Charge and Contact in a Minibinder for a Uracil-DNA Glycosylase

The target was a type-5 uracil-DNA glycosylase from Bacillaceae, an enzyme of the family that removes uracil from DNA. The binder was a minibinder of 66 residues. No binding experiment stands behind this account: the structures and the effects of every mutation were computed, not measured.

Target sequence: MGLETLNDTILKCNKCPRLREWCLQQEGSKKKFENETYWKLPLPGFGDPEAKVLITGLAPAAHGGNRTGRVFTGDTSGEYLFSALYRHGFSSRKDSLYRNDGLSLTDVYITNVVKCAPPKNRPDASEFHTCSPFLIEEMRQLKQVKVILALGGQAFDKTRRVLRDMGANVGGAAFGHAVIYDLGPGFPVLAGSYHPSLYNINTRRVTPAMLDDVFESIKTYL

Starting binder sequence: QRFRFEDLSEEDQEEMLEELAEQFESLMELAEDMAKSGSDDEDELRDFRTMLPDFLYMFYNIFINQ

Modelled complex:
């Protein structure tokens, strides 16, 4: 199965009725975007099929990727993430605006652990288990990945669980900003970063310079 | 350098409070799940230990440390 075929399967998935209904209900629910047509399908990953870096988030934002049809696109987190990707030579542009804006990534592939936006940004355990085979297959198709960078603690913990289920030596790996863990032979390293969410950025829990530090650090593994 | 919630735009303030409320609701649901399981679910406990500090950090910086 190729990555393109996998992404076609992802966008047609209907295995999580609670999440599917929630995604559909978000269109028209926010005044700022009341006249927009949302993507509202399960959200495939985006980037270079020969990526050396796989970036994982937890799930699409209801009015971000669920609206725009591209991971990390349409909210504050995307602004900071894609600007950092641009500064480090991974993105053709600093802004990710909408699905067909011509942006391309080099050496980076971005995905979510769960492909559908969940209520309260929290998928159920059963929804995670149902969806996680997609992440496993993404990792298998992305044969050049040397680093997996998880954005945020929940994304890190779920990514760690998927890697453990694939046989990686995850040990006592714990989330933190700029952590990097060796997972044993045949596995990429697992790195963590604070999520560049609106509240993390505004409280300066993470800054553009701190994102630069993470990308500089993971580049030593490429 | 010092975070001041009142210095944010009204749009940013509103968005941060909405996200905080969602995190609070998620934590309460998770705490209820844990109460039913009696804390025997290691994944629920890890999730709680991950989510709680994030919520407390944001709550403290919005409402307490001003």

The target site was markedly basic. A target helix carried Gly153, Gln154, Asp157, Lys158, Arg160, Arg161 and Arg164, and nearby loops added Lys30, Lys32, Lys120 and Arg122. A second helical stretch, with Leu198, Tyr199, Asn202 and Thr203, offered a less charged surface that ended in Arg204 and Arg205. The binder met this site with two helices and an N-terminal loop. Its helix 1 set a row of acids and a few nonpolar residues along Lys120, Leu198 and Tyr199. Its helix 2 placed Asp43, Arg46 and Asp47 beside the basic target helix, and Tyr57 near Thr203 and Arg205. In its loop, Phe3 lay against Asn202 and Thr203. Each mutant below was compared with the reference, meaning the best design up to that point.

1. Relative to the reference, p.Glu22Asp + p.Asp47Glu was predicted to strengthen the association with the target, and the mutant became the new reference. Binder residue 22, in helix 1, touched the target's Lys120 before and after. In helix 2, Asp47 had paired with Lys158 while sitting close to Asp157, a like charge; Glu47 formed salt bridges with both Arg122 and Lys158. Some helix 1 contacts were lost, including the salt bridge from Glu29 to Lys120. The longer acid, able to reach two basic residues, probably helped, though the two mutations were not separated.

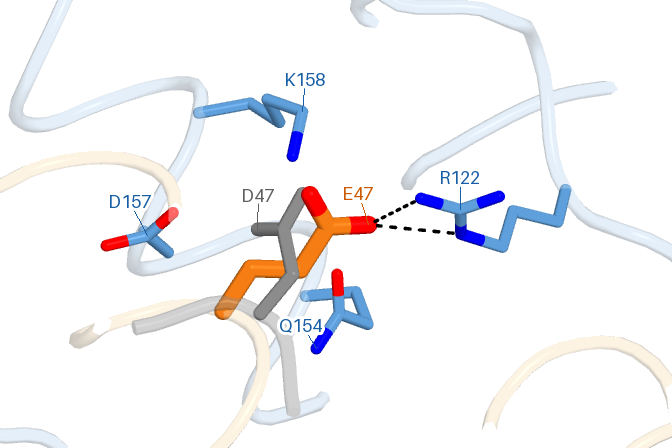
Close-up of p.Asp47Glu with target residues Arg122, Gln154, Asp157 and Lys158; the old side chain is gray, the new one orange and the target's residues blue. Each close-up shows one of several predicted models, with close polar atoms joined by dashes; only those that persist from model to model count as bonds in the text.

2. Swapping in p.Asp22His + p.Leu30Arg + p.Arg46Asp was predicted to leave the binder a weaker binder of the target, so the reference stood. His22 still touched Lys120, while Arg30 lost the slight contact Leu30 had made with Arg122. In helix 2, Arg46 had lain against the target's Arg160 and hydrogen-bonded to the backbone of Ala173. Asp46 gained a salt bridge with Arg160 but gave up the Ala173 bond and came close to Asp157, another acid. Glu47 also lost its salt bridge with Arg122. The new pairing may not have repaid these losses, but the three mutations cannot be told apart.

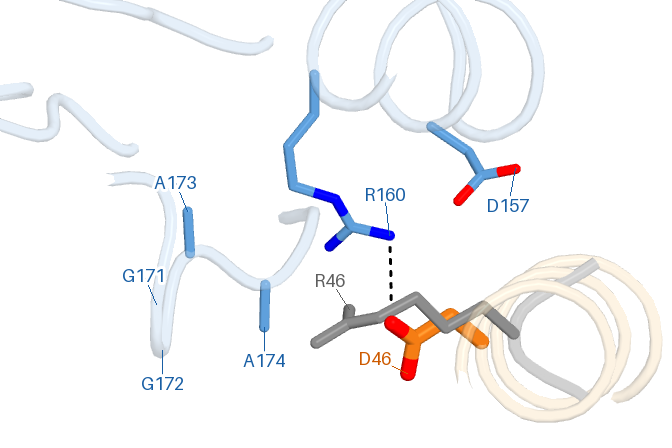
Close-up of p.Arg46Asp with target residues Asp157, Arg160, Gly171, Gly172, Ala173 and Ala174.

3. Mutant p.Asp22Asn + p.Asp43Asn + p.Glu47Pro was predicted to behave as a badly compromised binder, and the reference was kept. In the reference, Asp22 touched Lys120, Asp43 bridged Arg161 and Arg164, and Glu47 bridged Arg122 and Lys158. For the mutant, the model settled on no trustworthy pose, so its new contacts cannot be read. Proline within helix 2 probably disturbed the helix, but two acids were also neutralized, and the shares of blame are unknown.

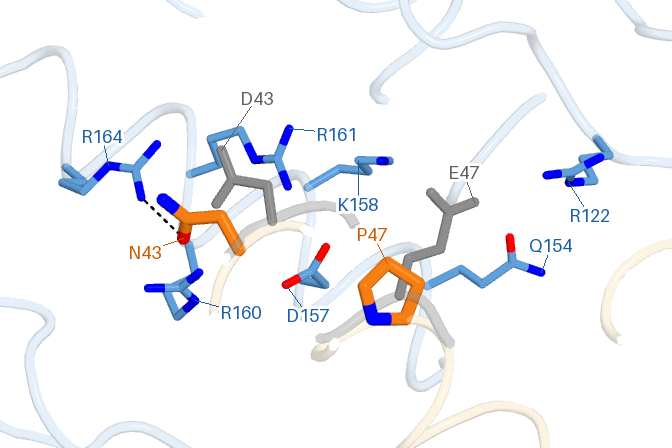
Close-up of p.Asp43Asn and p.Glu47Pro with target residues Arg122, Gln154, Asp157, Lys158, Arg160, Arg161 and Arg164.

4. What p.Glu25Ala + p.Arg46Glu produced, where the target is concerned, was predicted to be essentially unaltered binding, and the reference did not change. Glu25, in helix 1, had formed a salt bridge with the target's Lys120; Ala25 kept only a slight contact there. In helix 2, Glu46 touched Asp157 and Arg160 lightly and lost the bond that Arg46 had made to the backbone of Ala173. Both positions thus gave up contacts without a predicted penalty, which the modelled interface does not explain.

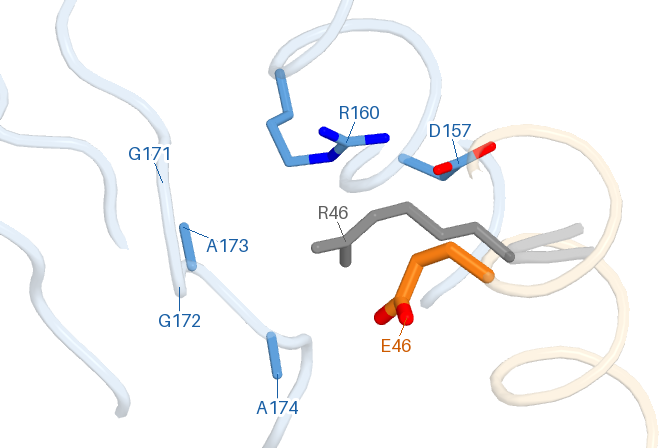
Close-up of p.Arg46Glu with target residues Asp157, Arg160, Gly171, Gly172, Ala173 and Ala174.

5. Relative to the reference, p.Leu30Ile + p.Asp43Val was predicted to weaken the association with the target, and it was not carried forward. Ile30, in helix 1, made fuller contact with Arg122 than Leu30 had. At the start of helix 2, Val43 still lay against Arg161 but could not form the salt bridges that Asp43 had made with Arg161 and Arg164. New pairings appeared elsewhere, among them binder Glu29 with target Lys120, while Glu47 lost Lys158. The likeliest cause was an uncharged residue facing two arginines.

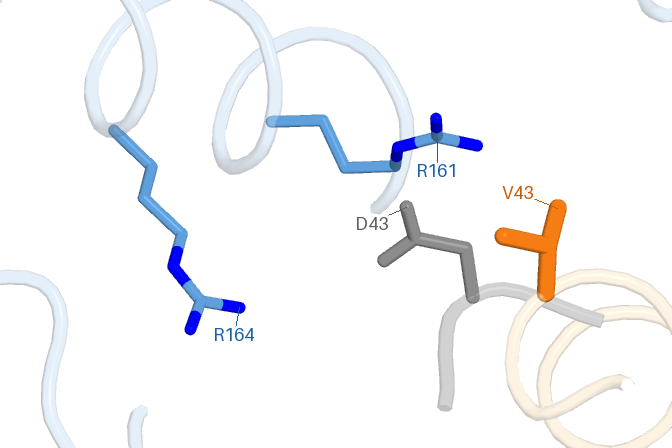
Close-up of p.Asp43Val with target residues Arg161 and Arg164.

6. Swapping in p.Phe3Gln + p.Glu11Gln + p.Asp54Gln was predicted to leave the binder a far weaker binder of the target, and the reference stood. Phe3, in the N-terminal loop, had lain against Asn202 and Thr203; Gln3 only grazed Asn202. Residue 11, in helix 1, touched Lys32 slightly in both forms. In helix 2, Asp54 had bridged Arg205, whereas Gln54 made slight contact with Tyr199 and Arg205. Loss of the large aromatic residue at position 3 is a plausible cause, although the mutations were made together.

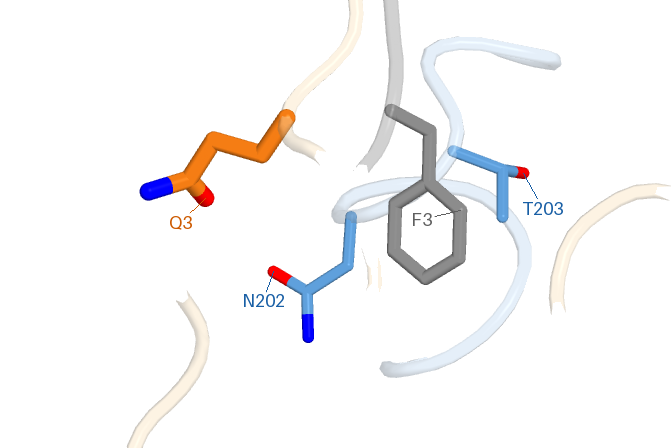
Close-up of p.Phe3Gln with target residues Asn202 and Thr203.

7. Mutant p.Phe3Leu + p.Asp43Trp + p.Met51Gln was predicted to behave as a compromised binder, leaving the reference in place. Leu3 kept only a slight contact with Asn202. Trp43 spread over the target's Asp124, Ala125, Phe128, Lys158 and Arg161, but the salt bridges of Asp43 with Arg161 and Arg164 were gone. Gln51, in helix 2, gained a hydrogen bond to Gln154 and lost contact with Arg122. Arg46 also lost its bond to the backbone of Ala173. Broad aromatic contact at position 43 apparently did not make up for the missing negative charge, though the change at position 3 may have contributed.

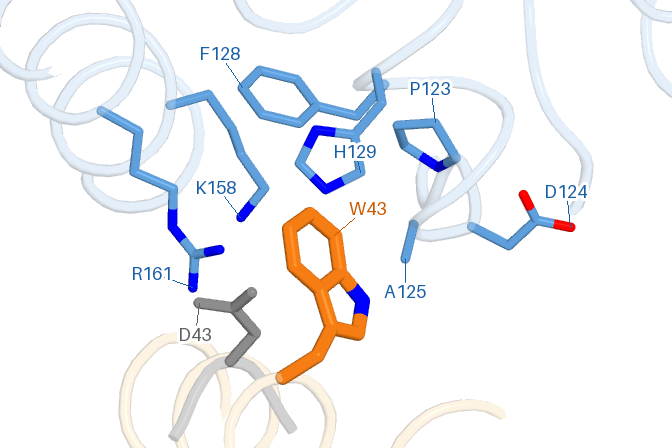
Close-up of p.Asp43Trp, with the old binder laid onto the new pose and target residues Pro123, Asp124, Ala125, Phe128, His129, Lys158 and Arg161.

8. What p.Glu29Tyr + p.Tyr57Met produced, where the target is concerned, was predicted to be much weaker binding, and the reference was retained. Glu29, in helix 1, had touched Lys120 and Arg122 only lightly, and Tyr29 grazed Arg122. Near the end of helix 2, Tyr57 had lain against the target's Tyr199 and Arg205, with a hydrogen bond from its backbone to Tyr199. Met57 kept only a slight contact with Tyr199. Loss of the aromatic ring at position 57 probably mattered, but this pair does not isolate it.

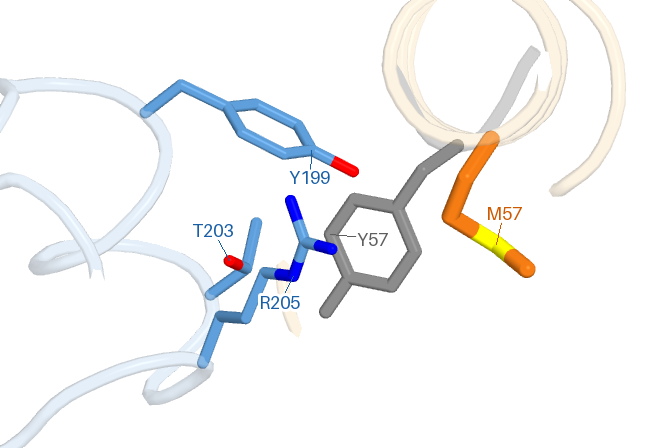
Close-up of p.Tyr57Met with target residues Tyr199, Thr203 and Arg205.

9. Relative to the reference, p.Glu29Asp + p.Thr50Ile + p.Met58Leu was predicted to strengthen the association with the target, and all three mutations passed into the new reference. Asp29 lost the slight contacts of Glu29 with Lys120 and Arg122, and Leu58 touched Tyr199 less than Met58 had. In the middle of helix 2, Thr50 had lain against Gly153; Ile50 reached both Gly153 and Asp157. The larger nonpolar side chain at position 50 is the likeliest source of the gain, but no mutant tested it alone.

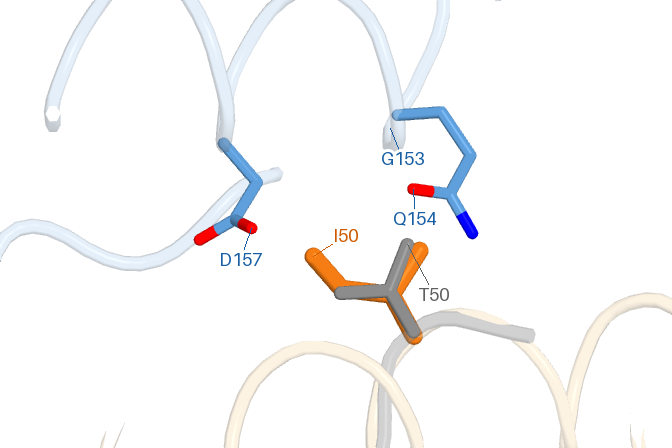
Close-up of p.Thr50Ile with target residues Gly153, Gln154 and Asp157.

10. Swapping in p.Arg46Ile + p.Tyr57Phe was predicted to leave the binder about as good a binder of the target as before, so the reference did not change. Ile46 touched Asp157 and Arg160 only lightly and lost the bond from Arg46 to the backbone of Ala173. Phe57 gave up the hydrogen bond of Tyr57 to the backbone of Thr203 but still lay against Thr203 and Arg205. At position 57, the aromatic ring seems to count for more than the hydroxyl group.

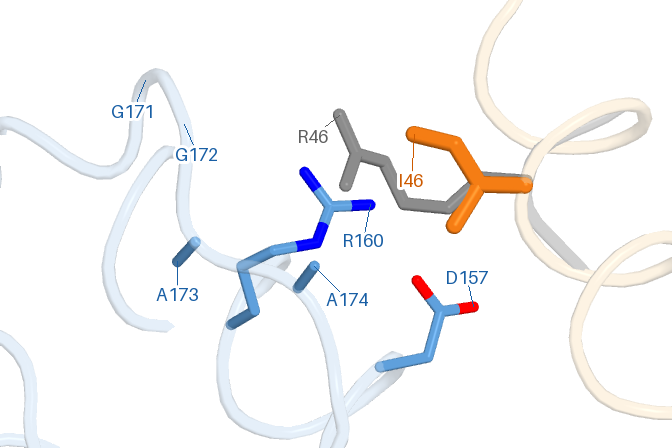
Close-up of p.Arg46Ile with target residues Asp157, Arg160, Gly171, Gly172, Ala173 and Ala174.

11. Mutant p.Glu25Pro + p.Glu47Asp + p.Asn61Tyr was predicted to behave as a severely compromised binder, and none of it was kept. In the reference, Glu25 bridged Lys120, Glu47 bridged Arg122 and Lys158 and hydrogen-bonded to Gln154, and Asn61 lay against Thr203. The model gave no reliable pose for the mutant, so the fate of these contacts is unknown. Proline inside helix 1 is the most probable culprit, since it tends to break helices.

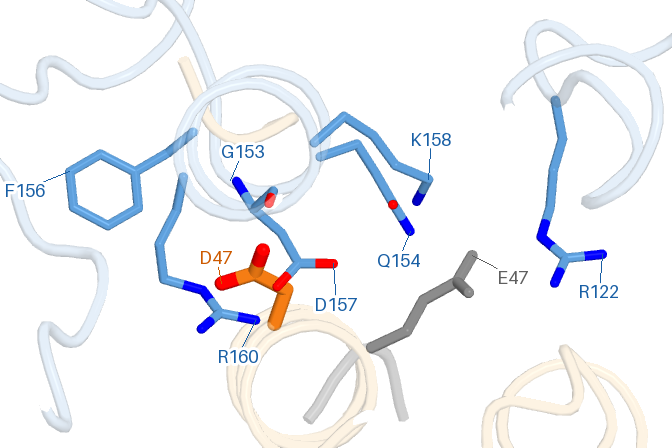
Close-up of p.Glu47Asp, with the mutant laid onto the earlier design's pose and target residues Arg122, Gly153, Gln154, Phe156, Asp157, Lys158 and Arg160.

12. What p.Leu8Ile + p.Asp54Ser produced, where the target is concerned, was predicted to be nearly unaltered binding, and the reference stayed. Ile8, in the loop before helix 1, lay against Asn202 just as Leu8 had. Ser54 made no lasting contact, so the salt bridge from Asp54 to Arg205 was lost. New hydrogen bonds joined binder Asp12 to Asn202, Glu19 to Tyr199 and Tyr57 to Thr203, and these may have offset the loss.

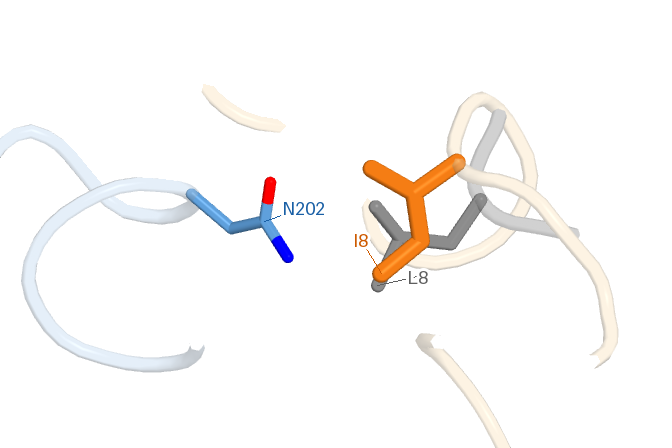
Close-up of p.Leu8Ile with target residue Asn202.

13. Relative to the reference, p.Gln1His + p.Glu19Arg + p.Pro53Val was predicted not to alter the association with the target appreciably, and it was not adopted. His1 grazed Arg204 as Gln1 had, Arg19 lay against Tyr199 as Glu19 had, and Val53 touched Arg205 as lightly as Pro53. The replaced residues kept their old neighbors, which fits the small effect.

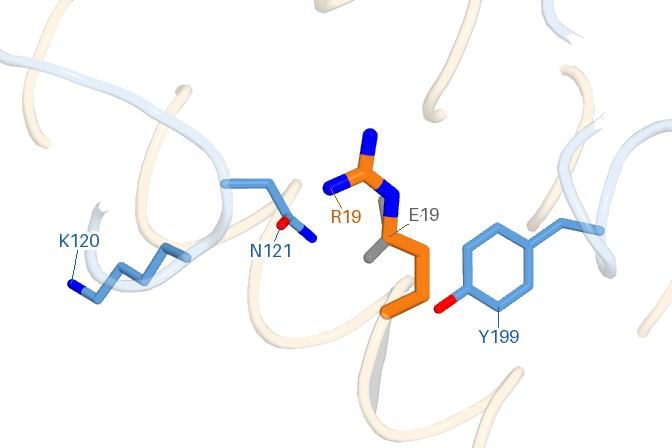
Close-up of p.Glu19Arg with target residues Lys120, Asn121 and Tyr199.

14. Swapping in p.Leu8Ile + p.Ser26Asn was predicted to leave the binder a stronger binder of the target, and both mutations entered the new reference. Ile8 touched Asn202 more lightly than Leu8 had. In helix 1, Ser26 had only brushed Lys120 and Arg122, whereas the side chain of Asn26 hydrogen-bonded to the backbone of Lys120 and lay against Arg122. Asp12 also gained a hydrogen bond to Asn202. The larger polar side chain at position 26 probably helped, though it was not tested alone.

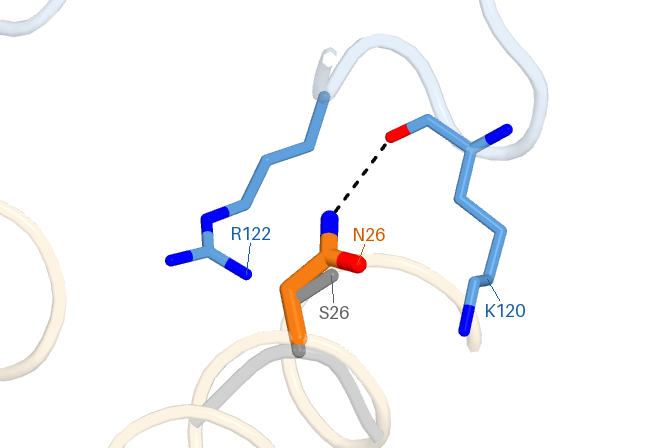
Close-up of p.Ser26Asn with target residues Lys120 and Arg122.

15. Mutant p.Asn26Gln + p.Arg46Leu was predicted to behave as a compromised binder, and the reference was kept. Gln26 still lay against Arg122 but exchanged the bond to the backbone of Lys120 for one to Gln154. Leu46 only grazed Arg160, losing contact with Gly172 and the bond to the backbone of Ala173. Binder Glu47 gained a salt bridge with Arg161, while Glu11 lost its own with Lys32. The lost bond to Lys120 may have contributed, but the two mutations cannot be separated.

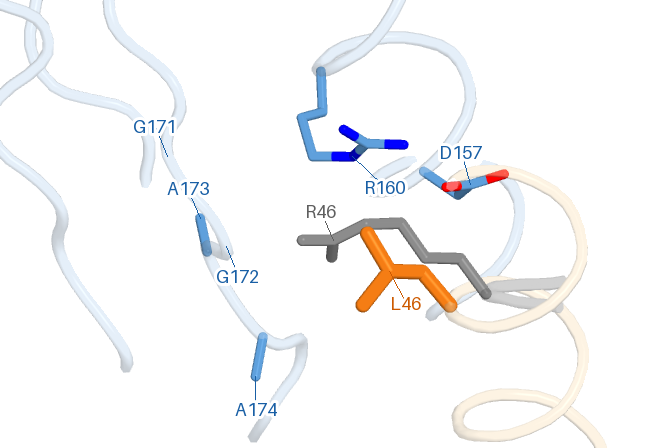
Close-up of p.Arg46Leu with target residues Asp157, Arg160, Gly171, Gly172, Ala173 and Ala174.

16. What p.Tyr57Phe + p.Asn61Phe produced, where the target is concerned, was predicted to be much the same binding, and the reference did not change. Phe57 again lost the hydrogen bond to the backbone of Thr203 and kept its contacts with Thr203 and Arg205. Phe61, near the end of helix 2, lay against Thr203 as Asn61 had. Preserved contact at both positions is consistent with the result.

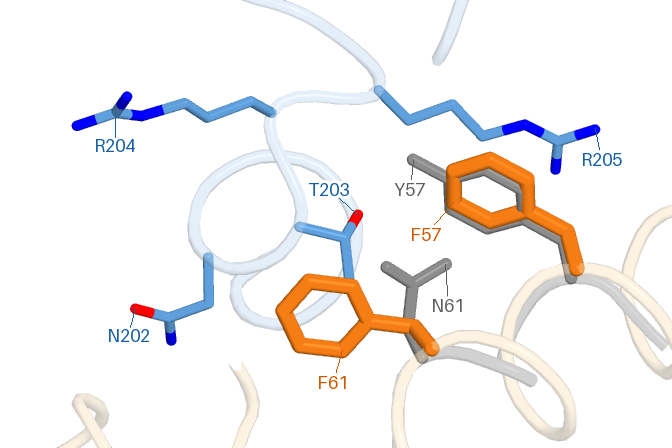
Close-up of p.Tyr57Phe and p.Asn61Phe with target residues Asn202, Thr203, Arg204 and Arg205.

17. Relative to the reference, p.Glu32Lys + p.Tyr57Phe was predicted to leave the association with the target about as it was, and the reference stood. Neither Glu32 nor Lys32, late in the binder's helix 1, made a steady contact with the target, so even a reversal of charge there had little to act on. Phe57 once more kept the contacts with Thr203 and Arg205 without the hydrogen bond.

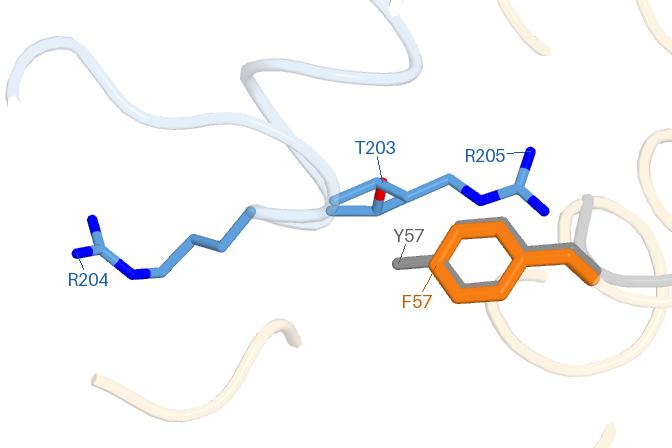
Close-up of p.Tyr57Phe with target residues Thr203, Arg204 and Arg205.

The best design overall was therefore the mutant from paragraph 14. It carried p.Leu8Ile, p.Glu22Asp, p.Ser26Asn, p.Glu29Asp, p.Asp47Glu, p.Thr50Ile and p.Met58Leu, and it was predicted to bind far better than the starting design.

Best binder sequence: QRFRFEDISEEDQEEMLEELADQFENLMDLAEDMAKSGSDDEDELREFRIMLPDFLYLFYNIFINQ

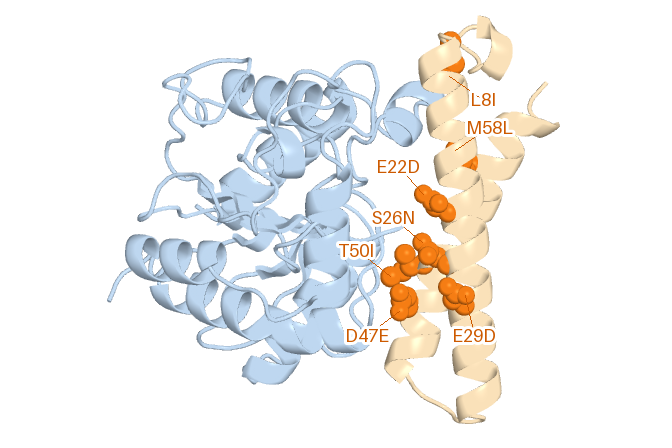
The whole complex of the best design, with the target pale blue, the binder pale orange and the side chains that differ from the start shown as orange spheres.

Taken together, the predictions favored a binder that answers this basic site with well-placed acids. Position 43 appeared to need a negative charge facing Arg161 and Arg164: asparagine, valine and tryptophan all appeared in weaker mutants, always alongside other mutations. Position 47 favored glutamate, which could reach both Arg122 and Lys158. Not every acid was essential, since mutants that lost the charge at position 25 or 54 could hold their predicted binding.

Over the less charged part of the site, the predictions favored an aromatic residue at position 57, where phenylalanine served about as well as tyrosine and methionine accompanied a large loss. Phenylalanine at position 3 also appeared valuable, because both mutants lacking it were weaker. Isoleucine at position 50 and asparagine at position 26 came in with improvements, but each had partners, so their credit remains provisional. Position 46 was harder to read: glutamate and isoleucine were tolerated, while aspartate and leucine occurred in weaker mutants. Proline within either helix is best avoided, as both mutants that contained it lost a reliable pose and were predicted to bind far worse.